# Varying a Nanobody Against a Bacterial Nucleotidyl Transferase Domain

An aspartate projects from a helix in the middle of this binding site, its negative charge set among alanine, leucine and threonine side chains. It belongs to the target, a bacterial polymerase nucleotidyl transferase domain-containing protein, and the binder facing it is a nanobody (VHH) of 116 residues.

Target sequence: MPTPRPTDPILARFRTALAETYGDRLARAVLYGSRARGEAQPDSDYDIAVFLRDMPDRFVEMNRLADLGTAILYETGGVIHALPYPATTYDDVRMPLMHEIRAEGLDL

Starting nanobody: QLQLVESGGGLVQAGGSMRLSCAASGSISGSAMGWHRQAPGKQRELVAAILSSLTIYDDSVKGRFTISRDNTKNTVYLQMNSLKVEDTAVYYCARGGFAQGSPDYWGQGTQVTVSS

The two are predicted to dock like this:
Amino acid sequence: MPTPRPTDPILARFRTALAETYGDRLARAVLYGSRARGEAQPDSDYDIAVFLRDMPDRFVEMNRLADLGTAILYETGGVIHALPYPATTYDDVRMPLMHEIRAEGLDL
Amino acid sequence: QLQLVESGGGLVQAGGSMRLSCAASGSISGSAMGWHRQAPGKQRELVAAILSSLTIYDDSVKGRFTISRDNTKNTVYLQMNSLKVEDTAVYYCARGGFAQGSPDYWGQGTQVTVSS
């Protein structure tokens, strides 16, 4: 069965901002951590892995995601911690974090 | 590289309105854009920022100023209403840097003077 898309308004807003910012470069965005496991407290951060098809400079994308997260914080009060990865990293079987993301993550 | 050119500044009476424009020499789609201002003797401060359709305003201008963008014209606007003498400053258009670091591109600035 396909995994349901999260309905949280903060995540919906961030998904829209990601799509507008990255367009076709956006391969996948995945919520993980306590909110994906259903263990979050109301003030828990949103941990997001952002997978990009083209990322020649990771620091540029880290700064852009930080700007997006700040705008979300100002608009909604939600705290987003988003980190960029190459799209091919999602399937890397050697990375424990990617195992967690594939096992427990929720696609935005 | 990217050039930002502000226009629309000048003299205006308190309570009046003014619209600033910032024309970019290239695409600003997907970029964080902002307006900053610097009053005499003060540090440059963020006034408003826009990324995607998300907006941020300094508390001193909230409800009076509106930032907007037209990606097809590569232009950012600042609509300033109910102007106060305290809004007198040089206004700068900038790209990025409102979460961390400094903007990576700045315009030359445009003077806004609000007279009582």

Residues are numbered sequentially along each chain, with no antibody numbering scheme, which makes the target's aspartate Asp67. In the starting model, the binder approaches it with Ala32 from CDR1, Leu51 from CDR2, and Phe98 and Ala99 from CDR3. CDR2 also reaches a second helical stretch of the target, which carries Arg13 and Glu20.

Every structure and every verdict on binding here is a computed prediction, with no measurement behind it. Each round mutates the best design so far, called the incumbent, and compares the variant with it.

## Round 1: G96L and A99G

The CDR3 mutations G96L and A99G together underperform in silico. In the incumbent, binder Gly96 only grazes target Asp67, while Ala99 rests against the target's Ala66, Asp67 and Thr70 and makes a backbone hydrogen bond to Asp67.

The variant yields no reliable pose. Leucine may crowd the loop, or glycine may loosen it and remove a useful methyl group, but the two effects cannot be separated. Neither mutation is kept.

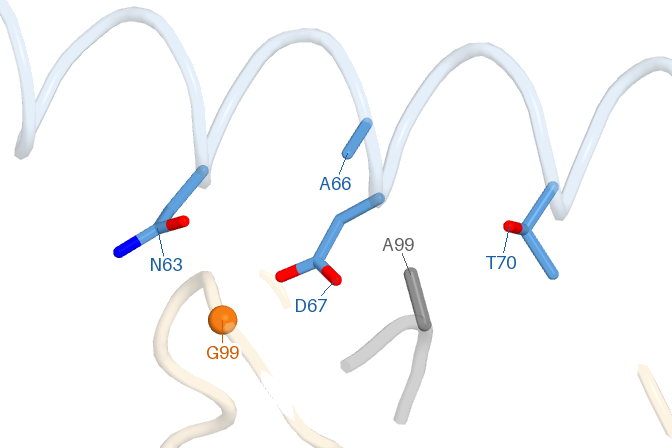
A99G, laid onto the earlier design's pose near target Asn63, Ala66, Asp67 and Thr70, with the old side chain gray, the new one orange and target residues blue. In every panel, a dashed line is a polar contact in that particular model; only those that persist from model to model count as bonds in the text.

## Round 2: A99T

Changing the same CDR3 alanine alone, A99T is predicted to be damaging. The model cannot place this variant with confidence, so the fate of the contacts with target Ala66, Asp67 and Thr70 is unknown. Threonine branches right next to the backbone, and a plausible inference is that a loop lying this close to the helix has no room for it.

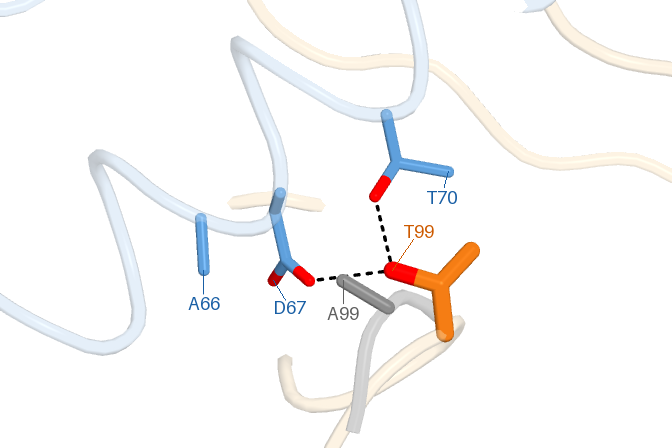
A99T beside target Ala66, Asp67 and Thr70.

## Round 3: A32L

In CDR1, A32L comes out about level in the prediction, and the starting design remains the incumbent. Leucine lies against target Asp67 just as alanine does. Elsewhere, binder Ser52 gains a hydrogen bond to target Thr21, and binder Phe98 trades its contact with target Asp67 for one with Tyr74. The extra bulk appears to rearrange the interface without improving it.

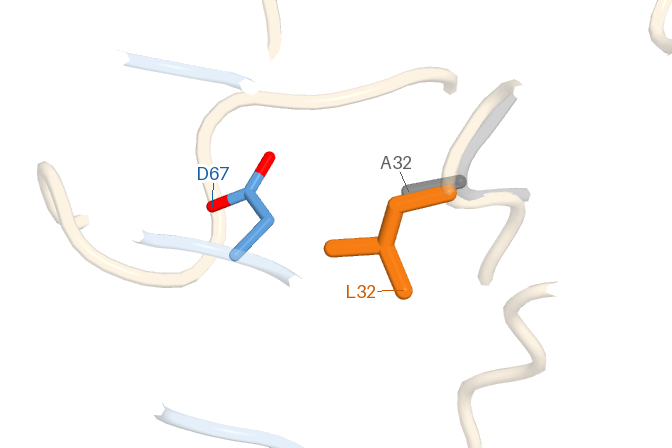
A32L next to target Asp67.

## Round 4: G30N

G30N, also in CDR1, is predicted to be tolerated, with no gain to carry forward. Glycine and asparagine both merely brush target Thr21 and Arg64. The position seems to lie at the rim of the interface, where a polar amide can stay in water at little cost or benefit.

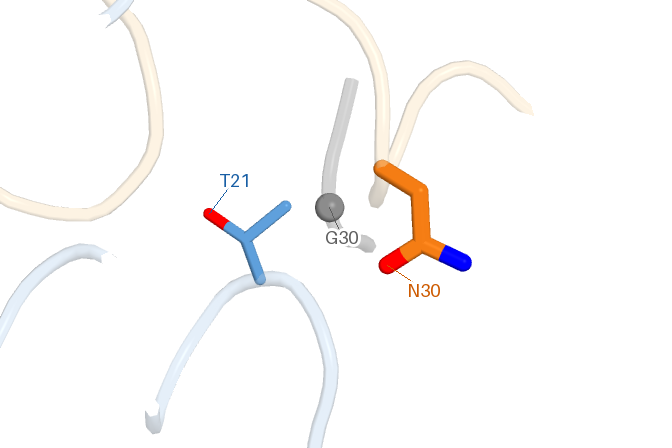
G30N with target Thr21.

## Round 5: L54Q

With L54Q in CDR2, predicted affinity is lower. The incumbent's Leu54 nestles against target Arg13, Ala71 and Ile72, whereas the glutamine variant has no dependable pose. Alanine and isoleucine are nonpolar, as is the stalk of an arginine, so this patch probably offers an amide little in return for the water it must shed. Leucine stays.

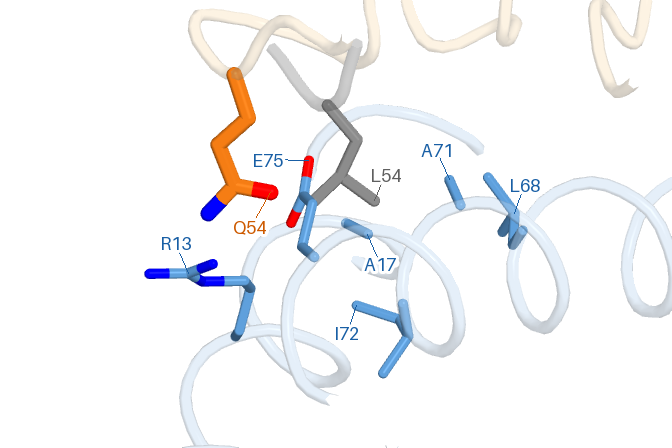
L54Q among target Arg13, Ala17, Leu68, Ala71, Ile72 and Glu75.

## Round 6: F98N

The CDR3 mutation F98N is disfavored by the calculation. Binder Phe98 covers target Asp67 and Thr70, and with asparagine in its place no trustworthy complex emerges. A short polar side chain likely cannot replace the nonpolar surface that the ring lays on the helix.

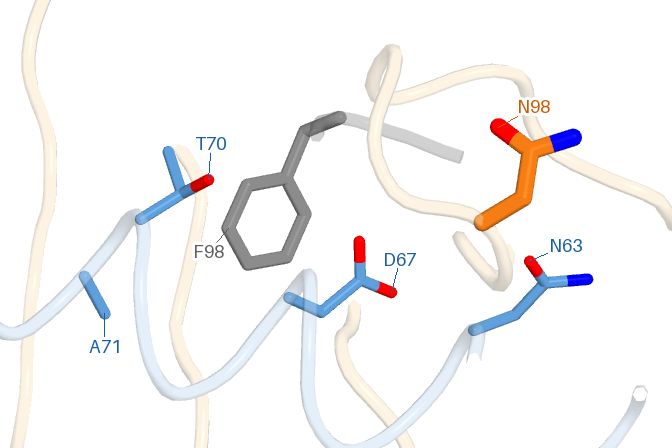
F98N, laid onto the earlier design's pose, with target Asn63, Asp67, Thr70 and Ala71.

## Round 7: A32R

Back in CDR1, A32R comes out behind in the prediction. Because binder Ala32 touches target Asp67, an arginine might seem well placed for a salt bridge, but the model finds no convincing arrangement. Leucine is tolerated here, so added size alone is an unlikely cause. Arginine's greater reach or its charge may be the difficulty, since opposite charges help only when geometry lets them pair.

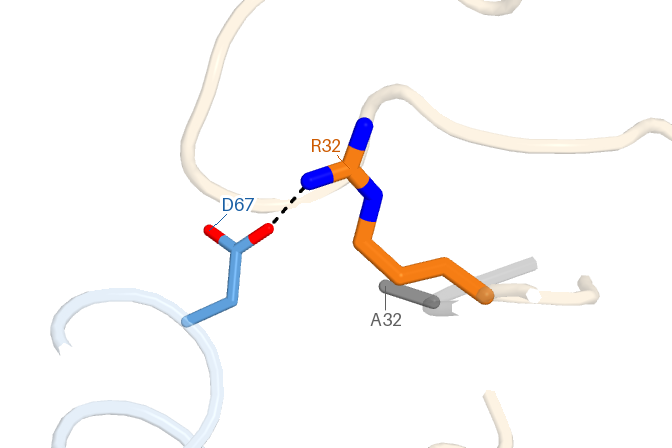
A32R next to target Asp67.

## Round 8: S52R

S52R in CDR2 underperforms in silico, leaving the starting design in place. Binder Ser52 sits against target Glu20 and hydrogen-bonds to it, while the arginine variant's pose is too uncertain to read. Where a residue as short as serine already reaches the glutamate, arginine may simply be too long for the gap.

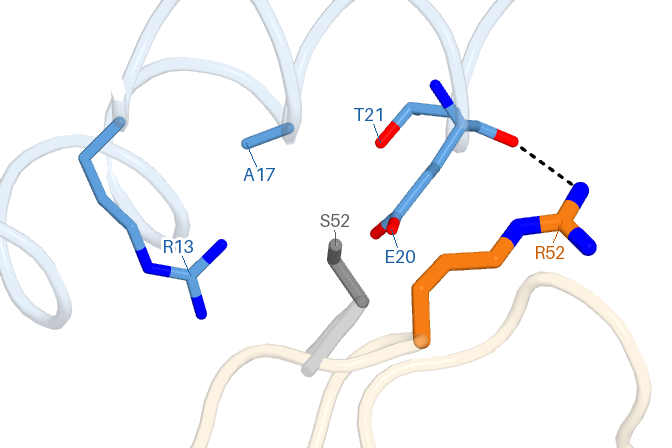
S52R facing target Arg13, Ala17, Glu20 and Thr21.

## Round 9: F98L

F98L in CDR3 outperforms the starting design in silico and becomes the incumbent. Leucine keeps phenylalanine's contacts with target Asp67 and Thr70, and its backbone now makes a hydrogen bond to Asp67.

A backbone bond is not specific to leucine, so it need not be the cause of the gain. Taken with the asparagine result, the outcome suggests that this spot suits a nonpolar side chain, and that a compact, flexible one fits better than a broad ring.

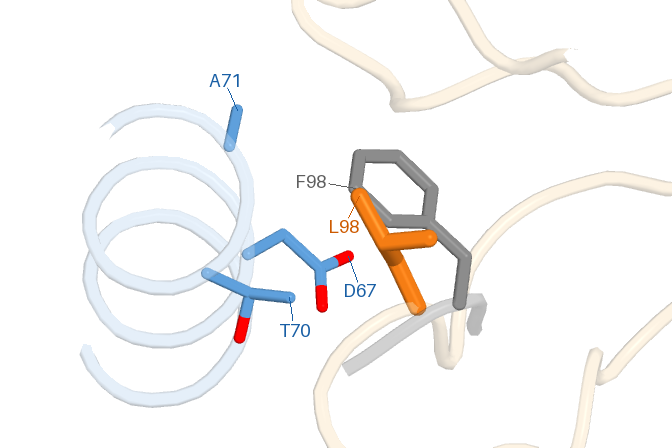
F98L with target Asp67, Thr70 and Ala71.

## Round 10: S52V and Q100R

S52V in CDR2 and Q100R in CDR3 are together predicted to be advantageous, and both join Leu98 in the incumbent. Valine gives up serine's hydrogen bond to target Glu20 but fits against a wider patch formed by Ala17, Glu20 and Thr21. Binder Gln100 only skims target Asn63, and Arg100 finds no lasting partner.

The contacts point toward valine, whose methyl groups suit the small nonpolar surfaces of alanine and threonine. Neither mutation is tested alone, however, so the credit belongs to the pair.

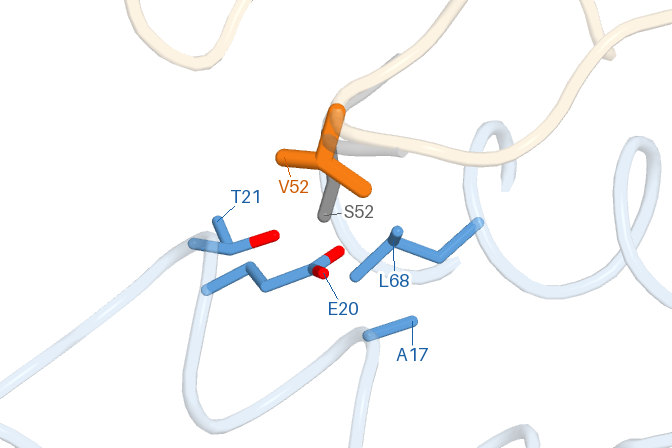
S52V facing target Ala17, Glu20, Thr21 and Leu68.

## Round 11: L51S

After L51S in CDR2, predicted affinity is much lower, and the incumbent stands. Binder Leu51 presses on target Asp67 and Leu68, whereas serine hardly reaches them or Ala71. Its neighbors change too: binder Val52 loses target Ala17, and binder Ser53 loses its backbone hydrogen bond to target Glu20.

A new backbone bond from binder Gly97 to target Asp67 does not compensate. Nonpolar bulk at position 51 appears both to cover the target's leucine and to hold the adjoining loop in place.

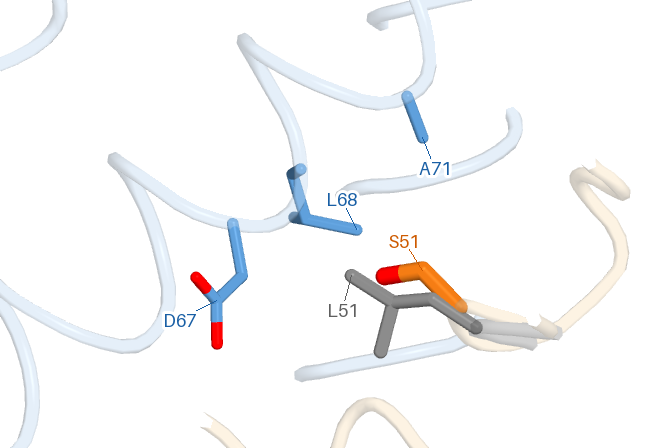
L51S beside target Asp67, Leu68 and Ala71.

## Round 12: L98F

L98F, which restores the original CDR3 phenylalanine, comes out far behind in the prediction. Local contacts do not explain this, because both residues touch target Asp67 and Thr70 and both make the backbone hydrogen bond to Asp67.

The differences lie elsewhere. Binder Ile56 gains contact with target Thr70, and binder Gly97 and Arg100 gain hydrogen bonds to target Asp67 and Asn63, respectively. Meanwhile, binder Gly30 loses its backbone bond to target Arg64, and binder Val52 parts from target Ala17 and Thr21. The ring may shift the whole nanobody, exchanging useful contacts for less useful ones. Leu98 is retained.

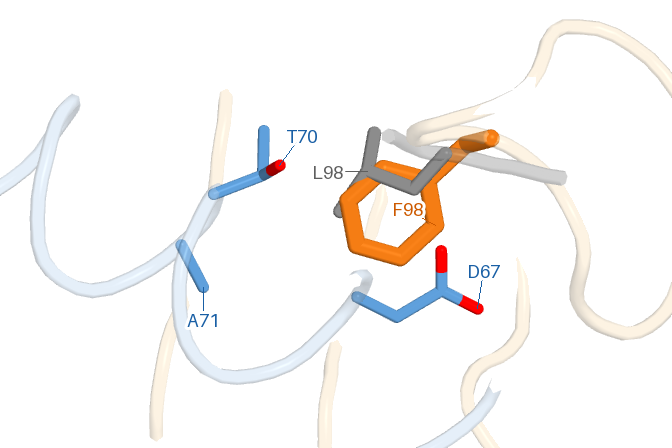
L98F with target Asp67, Thr70 and Ala71.

## Round 13: L51I

The CDR2 mutation L51I is favored by the calculation and enters the incumbent. Isoleucine meets the same target residues as leucine, Asp67 and Leu68, so the contacts alone do not account for the gain. It preserves the nonpolar volume that serine lacks, and its branch nearer the backbone may give a closer fit or a steadier loop.

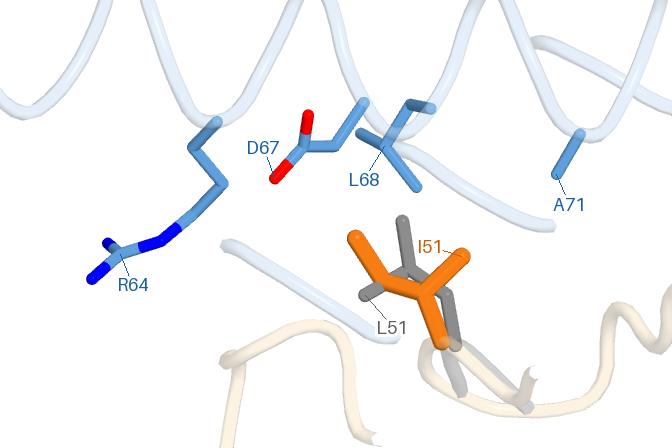
L51I beside target Arg64, Asp67, Leu68 and Ala71.

## Round 14: L54H

L54H in CDR2 is predicted to be severely damaging and is dropped. Histidine keeps leucine's contacts with target Arg13 and Ala71, exchanges Ile72 for Glu75, and hydrogen-bonds to Arg13 and Glu75. At the same time, binder Val52 loses target Ala17, and binder Ser53 loses a hydrogen bond to target Arg13 and its backbone bond to Glu20.

The polar ring seems to win its own bonds at the expense of nonpolar packing and of its neighbors. New hydrogen bonds must be weighed against whatever they displace.

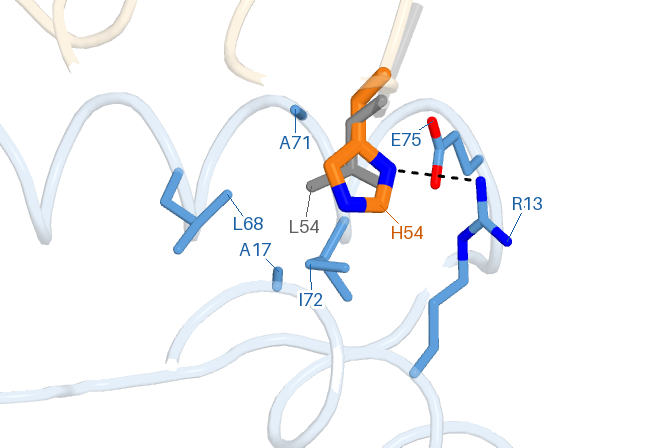
L54H among target Arg13, Ala17, Leu68, Ala71, Ile72 and Glu75.

## Round 15: L54N

At the same position, L54N underperforms in silico by a wide margin. Binder Leu54 lies against target Arg13, Ala71 and Ile72, but the asparagine variant settles into no credible pose. Asparagine is branched much like leucine, though smaller and polar. Since glutamine and histidine also fall behind, polarity is the likeliest common cause, and leucine again stays.

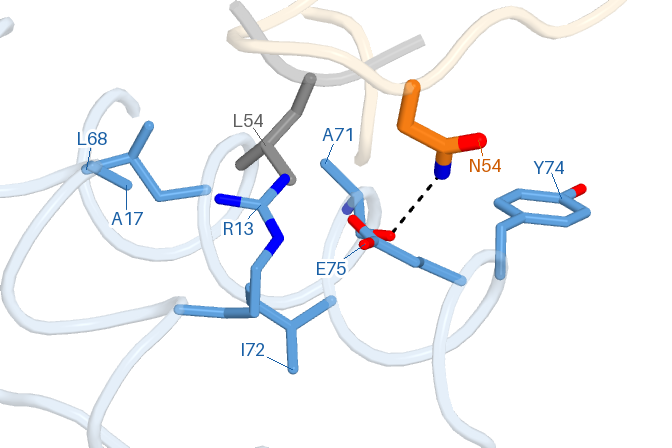
L54N surrounded by target Arg13, Ala17, Leu68, Ala71, Ile72, Tyr74 and Glu75.

## Round 16: G30T

G30T in CDR1 leaves predicted affinity about unchanged, so the incumbent keeps its glycine. Binder Gly30 by now makes a backbone hydrogen bond to target Arg64. Threonine preserves that bond and adds packing against target Thr21 and Arg64. As with asparagine, the side chain seems to matter little, perhaps because this edge remains exposed to water.

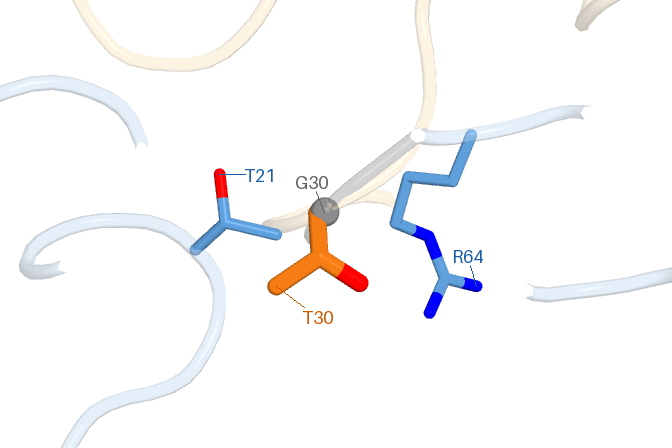
G30T with target Thr21 and Arg64.

## The resulting design

The best design overall is the incumbent from round 13, carrying L51I, S52V, F98L and Q100R. It comes out far ahead of the start in the prediction, and its interface is modelled with confidence.

Final nanobody: QLQLVESGGGLVQAGGSMRLSCAASGSISGSAMGWHRQAPGKQRELVAAIIVSLTIYDDSVKGRFTISRDNTKNTVYLQMNSLKVEDTAVYYCARGGLARGSPDYWGQGTQVTVSS

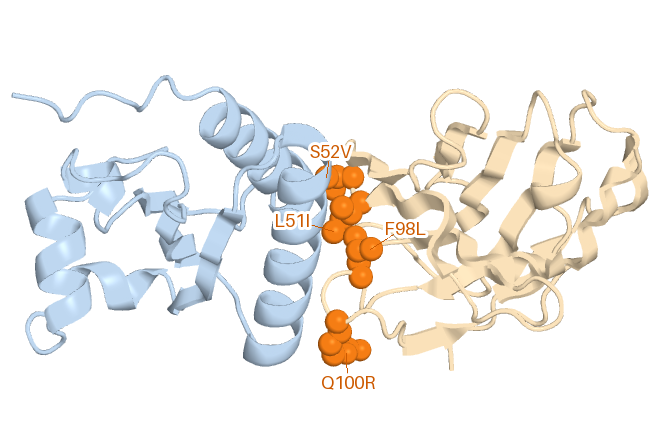
The whole final complex, with the target pale blue, the binder pale orange and the side chains that differ from the start as orange spheres.

## What this target wants from a binder

The predictions favor compact nonpolar side chains laid against the target's helices, with the charged residues met by backbone groups and a small hydroxyl. In CDR3, that means Leu98 over target Asp67 and Thr70, and a small Ala99 against target Ala66, both making backbone hydrogen bonds to Asp67.

In CDR2, they favor Ile51 against target Asp67 and Leu68, and Leu54 against target Arg13, Ala71 and Ile72. Binder Val52, favored in combination with Arg100, covers target Ala17, Glu20 and Thr21. Binder Ser53 hydrogen-bonds to target Arg13 and Glu20, and binder Ile56 rests on target Ala71 and Tyr74, although no round tests either position. CDR1 is more permissive, accepting asparagine or threonine at position 30 and leucine at 32 without predicted benefit.

The calculations argue against polar replacements at binder positions 51, 54 and 98, phenylalanine at 98, threonine at 99, and arginine at 32 or 52, even with an acidic target residue close by. On this surface, they favor a close aliphatic fit that leaves the neighboring contacts intact.